Interface substitutions in a minibinder against a Flavobacteriales restriction endonuclease

The starting design was a 63-residue minibinder that laid a strand and a helix against a restriction endonuclease from Flavobacteriales, or possibly one domain of it.

Target sequence: MIQTIENPETVKELLESIVTHLENRGYENIKADHPDYETPTKFIQQNDESELIPDVTARRNGSKYYFEIAQKTDKKDELVSKWKLLATMAHIKNSQFKVFVPHGSMQFTRRILKQNNIDAGVVSI

Starting design: DDDMVITLTEIVFGETIRLILVEDDDDEELSPEQRERIREALRELLEVFVQEFLARRRRKAEE

In silico complex, binder last:
């Protein structure tokens, strides 16, 4: 969802809050889809035209965790499919998929997760 | 150390739609069931892109 946030200062503020949260909880090797951070490994490539990258990844206790910043979008099918894939990857790696929810997006996020039975942690920011 | 790669391909009206999942950390082999679960989730995403392709093609046909 980082790619749907057009205001660079808003994106930077959200990322700093997320990174601080993760650092305080023992996460290491934090990567984010933003110029100030190391880019996460390419996750999905659609032909040569587009890529889907997790918003944030990090490691804790040797396990890789996946994180997304929730934003309202009209591309719900793509979002749902991406989040299902991330949740599946996390489950297989014995880790978790977590969604960071900015102010105003909580109802949207909870509805998406419930309606699609997506196993994800939810963190308010 | 070795990347895990899963590729799904669909051909629609002669065009190839391909999704490639790359994961850079896999210390244990995945079971066939685990690989199928990942493939199923990736297939759902592929279907979204196929539907976007078909919708775009219909719009061009109307011009």
């Amino acid at each position: 969802m980082i790619q749907t946030i057009e205001n660079p200062e808003t994106v930077k503020e959200l990322l700093e809050s997320i990174v601080t949260h993760l650092e305080n909880r023992g996460y290491e090797n934090i990567k984010a889809d933003h110029p100030d951070y190391e880019t996460p490994t390419k996750f999905i490539q659609q032909n040569d035209e587009s890529e889907l990258i997790p918003d944030v990844t990090a490691r804790r206790n040797g396990s890789k965790y996946y994180f997304e910043i929730a934003q309202k979008t009209d591309k719900k099918d793509e979002l749902v499919s991406k989040w299902k894939l991330l949740a599946t990857m996390a489950h297989i790696k014995n880790s978790q998929f977590k969604v960071f929810v900015p102010h105003g997006s909580m109802q949207f996020t909870r509805r998406i997760l419930k309606q699609n039975n997506i196993d994800a942690g939810v963190v308010s920011i | 150390d070795d990347d895990m790669v899963i590729t799904l391909t669909e051909i629609v009206f002669g065009e190839t739609i391909r999704l490639i999942l790359v994961e850079d950390d896999d210390d244990e082999e995945l079971s066939p069931e685990q690989r199928e679960r990942i493939r199923e989730a990736l297939r759902e995403l592929l279907e979204v892109f196929v539907q976007e392709f078909l919708a775009r093609r219909r719009r061009k046909a109307e011009e």

The binder's second strand paired with the target backbone at F43, Q45 and N47. Its helix covered a largely nonpolar surface that included target I44, L52, L85, M89 and I92. At one end of the interface, binder E23 and D24 met target lysines; at the other, binder E52 lay near target E78. All structures and effects on binding were computed from a model's assessment of the interface, and none was measured. Each candidate carried substitutions in the binder and was compared with the template, the best design up to that point.

1. The first candidate combined I20->T, E23->D and R37->M. I20 had paired with target Q45, E23 had engaged target K64, Y66, M89 and K93, and R37 was peripheral. The combination was predicted to be beneficial and became the template. T20 kept the backbone pairing, while the shorter D23 retained the salt bridges and packed against target Y66. No single substitution could be credited.

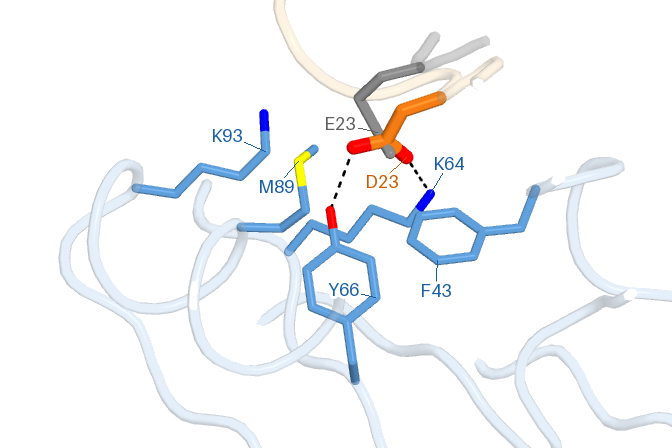
E23->D near target F43, K64, Y66, M89 and K93, with the old side chain gray, the new one orange and target residues blue. Only one of the repeated predictions is pictured each time, with dashes for its possible hydrogen bonds; the description keeps to bonds found in a majority of the models.

2. R18->T and R39->A replaced an arginine bonded to target N47 and D48 and another with no persistent contact. The predicted effect was neutral, and the template was kept. T18 only grazed target Q45 and Q46, so the arginine's salt bridge appeared dispensable.

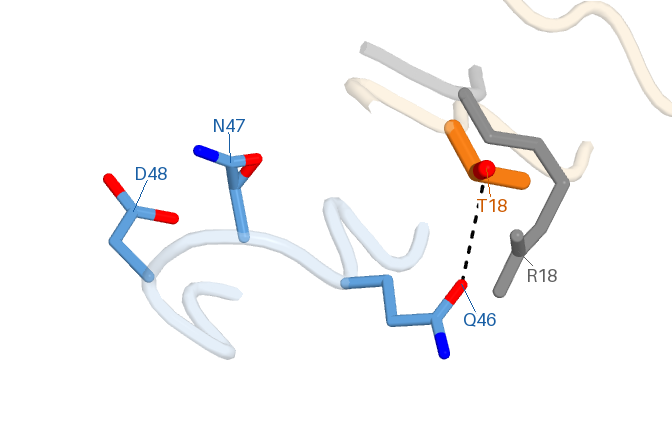
R18->T beside target Q46, N47 and D48.

3. R18->T was next paired with I38->L, where isoleucine had rested on target M89 and I92. This candidate scored level with the template and was not adopted. Here T18 preserved the backbone bonds to target N47, and L38 additionally reached target T88, although binder M4, T16 and L21 lost contacts. Leucine's similar size probably made it an acceptable replacement.

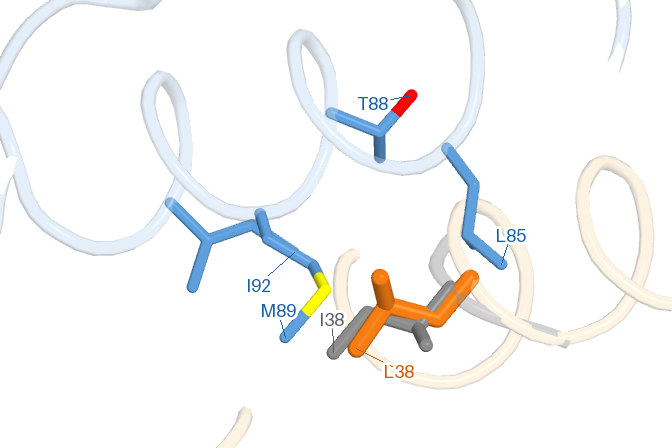
I38->L among target L85, T88, M89 and I92.

4. D23->N, D24->L and L30->Q changed the aspartates that together bridged to target K31, K64 and K93, and a leucine near target I92. They were predicted to impair binding severely. The salt bridges at both positions disappeared and binder L21 left target I44 and L85, although binder D25 took up target K31 and T41. Removing negative charge from beside a basic patch was the likely cause.

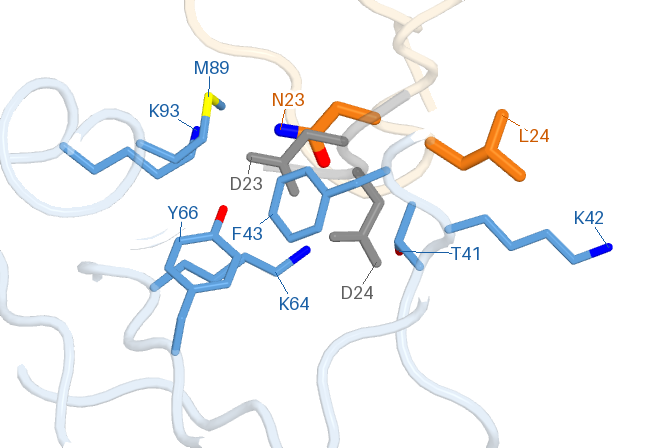
D23->N and D24->L with target T41, K64, Y66 and K93.

5. D25->V and E52->R altered opposite ends of the interface, where D25 had brushed target R59 and E52 had faced the like charge of target E78. The pair was predicted to improve binding and was carried forward as the new template. V25 packed against target K64 and K93, while R52 formed salt bridges to target E51 and E78 and a hydrogen bond to target Q46. Turning repulsion into attraction plausibly helped, though the valine may also have contributed.

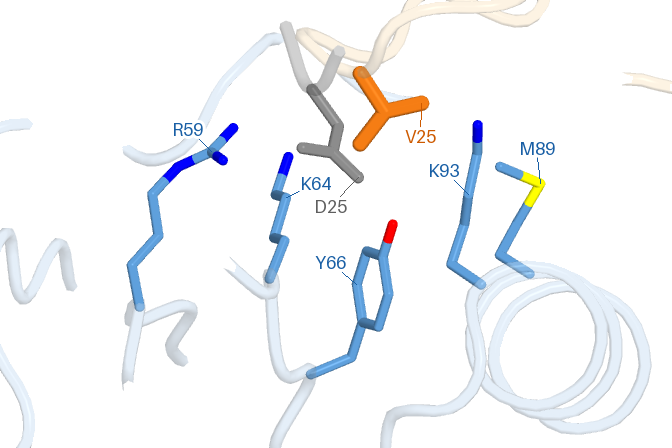
D25->V near target R59, K64 and K93.

6. In D3->Y, I17->V and D24->E, D3 had lacked a stable partner, I17 had touched target Q46, and D24 had engaged target K31, T41, R59 and K64. The set was predicted to be neutral, leaving the template unchanged. E24 kept the salt bridges, suggesting that charge mattered more than length. Y3 reached target T41, but binder positions 17 and 25 lost packing.

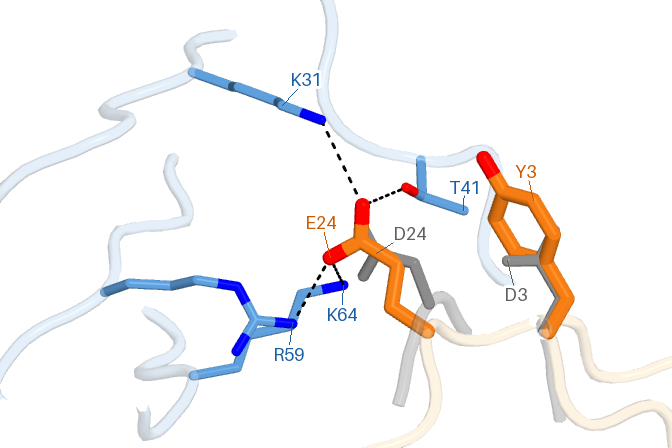
D24->E and D3->Y with target K31, T41, R59 and K64.

7. L21->I and R52->K exchanged the leucine seated on target F43, I44 and L85 and the arginine linking target Q46, E51 and E78. The candidate scored below the template. I21 kept its partners and added target M89, whereas K52 held only target E78. Lysine probably could not span the polar groups reached by arginine's broad guanidinium.

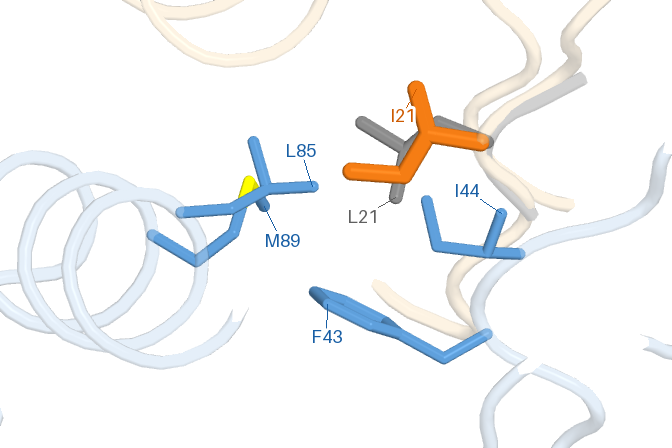
L21->I against target F43, I44, L85 and M89.

8. R52->K returned alongside I38->L, at the position lying on target M89 and I92. The predicted effect was negative. L38 added target T88, and K52 again lacked the bonds to target Q46 and E51. Because I38->L had been tolerated in candidate 3, albeit on an earlier template, the lysine was the likelier cause.

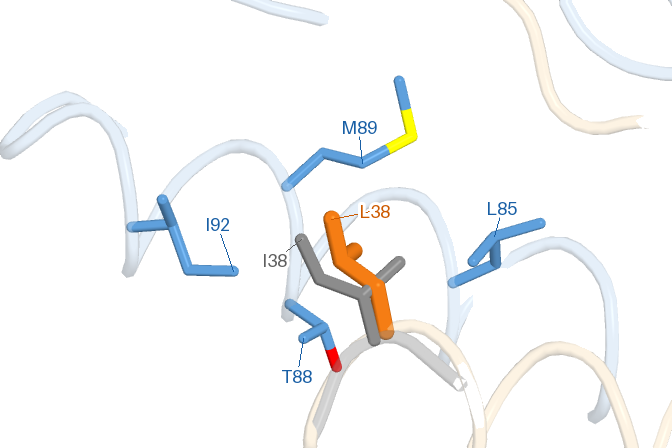
I38->L beside target L85, T88, M89 and I92.

9. I17->F and I38->Y introduced rings where isoleucines had contacted target Q46 and target M89 and I92, respectively. They were predicted to destabilize the complex strongly. F17 merely skimmed target N47, and although Y38 kept its partners, binder M4, L19 and D23 each lost packing. The extra bulk may have disturbed the seating of the strands.

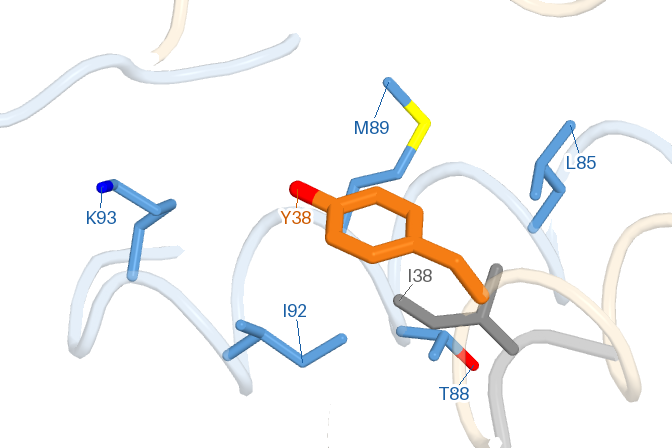
I38->Y with target L85, T88, M89, I92 and K93.

10. R18->P, V22->A and L45->T affected residues paired with target N47 and F43, and a helix leucine set against target I44, L52 and S81. This candidate scored far below the template. It could not be placed reliably on the target, so its contacts were unknown. Proline lacks the amide hydrogen used in strand pairing, and threonine is smaller and more polar than leucine; either could have contributed.

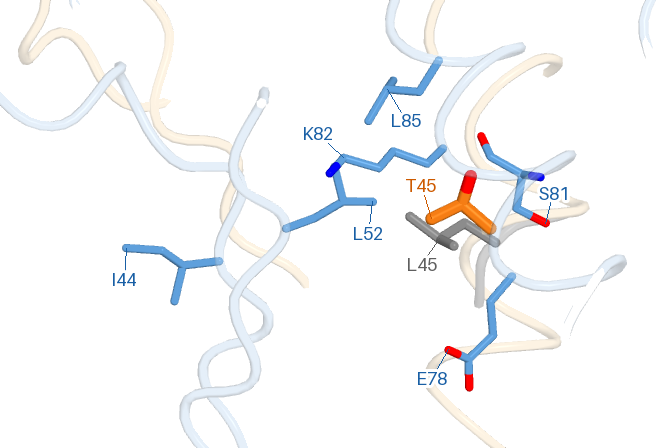
L45->T near target I44, L52, S81 and L85.

11. I17->V, V48->N and F49->L were tried together. I17 had touched target Q46, V48 had met target D77 and E78, and F49 had covered target I44, Q46, E51 and L52. The predicted effect was strongly negative. N48 made only glancing contact, L49 shifted to target Q45, and binder R18 lost its pairing with target N47. Since I17->V had appeared in a neutral candidate, reduced helix packing seemed the better explanation.

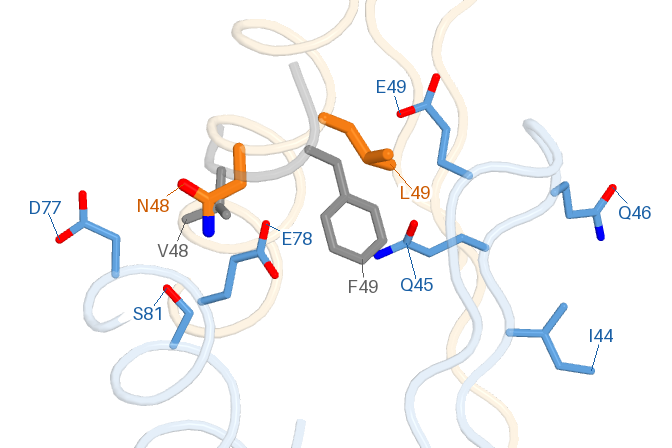
F49->L and V48->N with target I44, Q45, Q46, D77 and E78.

12. L21->F enlarged the side chain on target F43, I44 and L85, while L42->R replaced a leucine loosely adjoining target I44 and L85. Together they were predicted to be highly deleterious. F21 lost target F43, and R42 found no salt bridge on the target. A rigid ring and an unpaired charge may both have fitted this nonpolar region poorly.

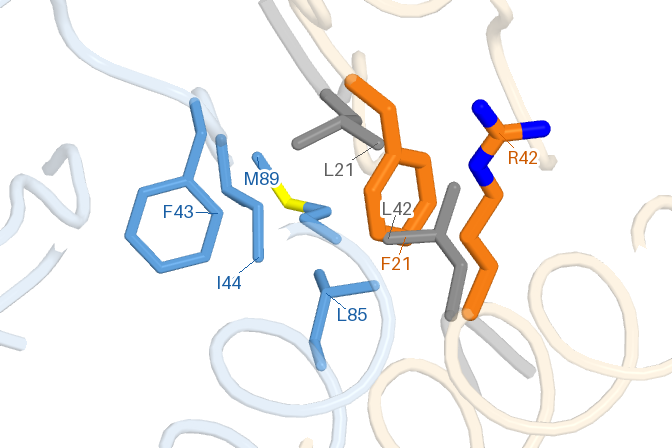
L21->F and L42->R among target F43, I44, L85 and M89.

13. T20->W and L21->I changed adjacent strand residues, one paired with target Q45 and the other lying on target F43, I44 and L85. Binding was predicted to be greatly impaired. W20 leaned on target I44 and lost the backbone pairing, while I21 left target I44 and L85. Isoleucine had kept those contacts in candidate 7, suggesting that the bulky tryptophan displaced the strand.

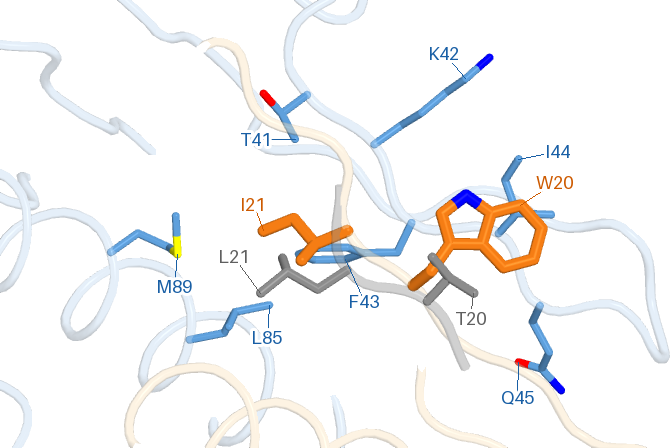
L21->I and T20->W beside target F43, I44, Q45, L85 and M89.

14. I17->Q made the residue on target Q46 polar, and L21->A shortened the one on target F43, I44 and L85. The result scored far below the template. Neither new side chain packed appreciably, and binder D23 lost target F43. Alanine probably left the hydrophobic center underfilled, although its effect was not separated from that of glutamine.

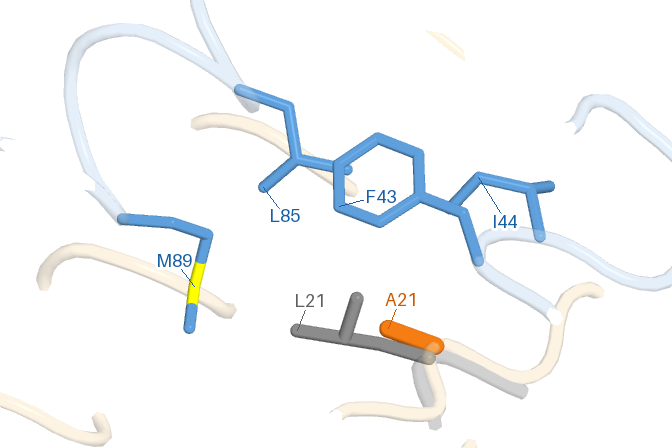
L21->A with target F43, I44, L85 and M89.

15. L19->F, L30->F and R52->E replaced a leucine on target I44, another near target I92 and K93, and the arginine bonded to target Q46, E51 and E78. They were predicted to destabilize the complex markedly. Both rings gained packing, but E52 forfeited the arginine's bonds and again faced target E78. The restored repulsion was a likely contributor, in keeping with candidate 5.

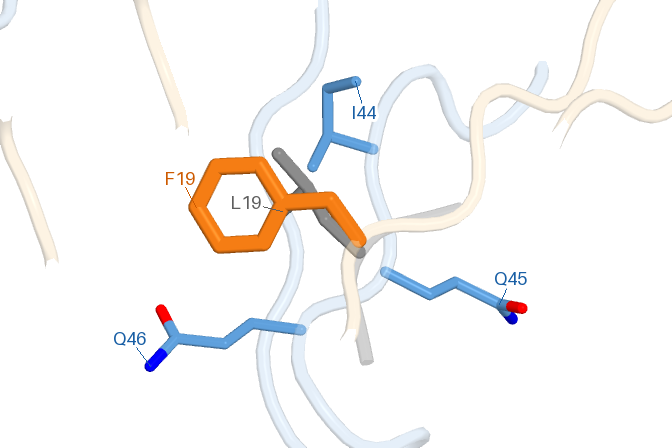
L19->F near target I44, Q45 and Q46.

16. M4->F, R18->P and I38->L altered residues that had contacted target M89, target N47 and D48, and target M89 and I92, respectively. The combination was predicted to be deleterious. F4 had no lasting contact, P18 touched target N47 without hydrogen bonding, and L38 added target T88. The losses at positions 4 and 18 were the probable cause. The penalty was smaller than in candidate 10, suggesting that proline alone did not explain that result.

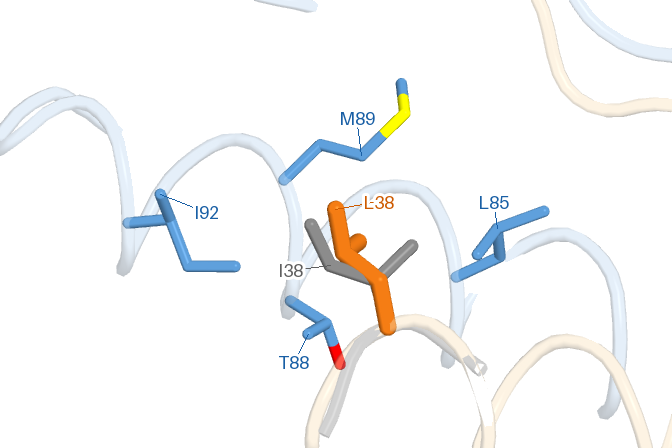
I38->L against target L85, T88, M89 and I92.

The best design was candidate 5, which carried I20->T, E23->D, D25->V, R37->M and E52->R. It scored far above the starting design, and its interface was predicted with confidence.

Final design: DDDMVITLTEIVFGETIRLTLVDDVDDEELSPEQREMIREALRELLEVFVQRFLARRRRKAEE

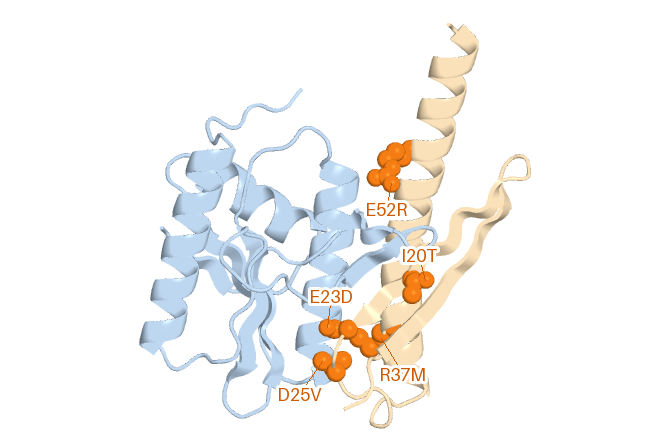
The final complex, with the target pale blue, the binder pale orange and side chains that differ from the start as orange spheres.

Overall, the predictions favored a paired strand and a nonpolar center flanked by complementary charges. Binder positions 18, 20 and 22 supplied backbone bonds to target N47, Q45 and F43. The center was best served by leucine at 21 and 45, valine at 48 and phenylalanine at 49, with isoleucine or leucine at 38 over target M89 and I92. Acidic residues at 23 and 24 suited the basic patch around target K64, while arginine at 52 suited target E51 and E78 better than lysine or glutamate did.

The disfavored candidates included those with proline at binder position 18, tryptophan at 20, alanine or phenylalanine at 21, rings at 17 and 38, arginine at 42, uncharged residues at 23 and 24, or smaller or more polar residues along the helix face. Because substitutions always came in groups, each of these preferences remained an inference.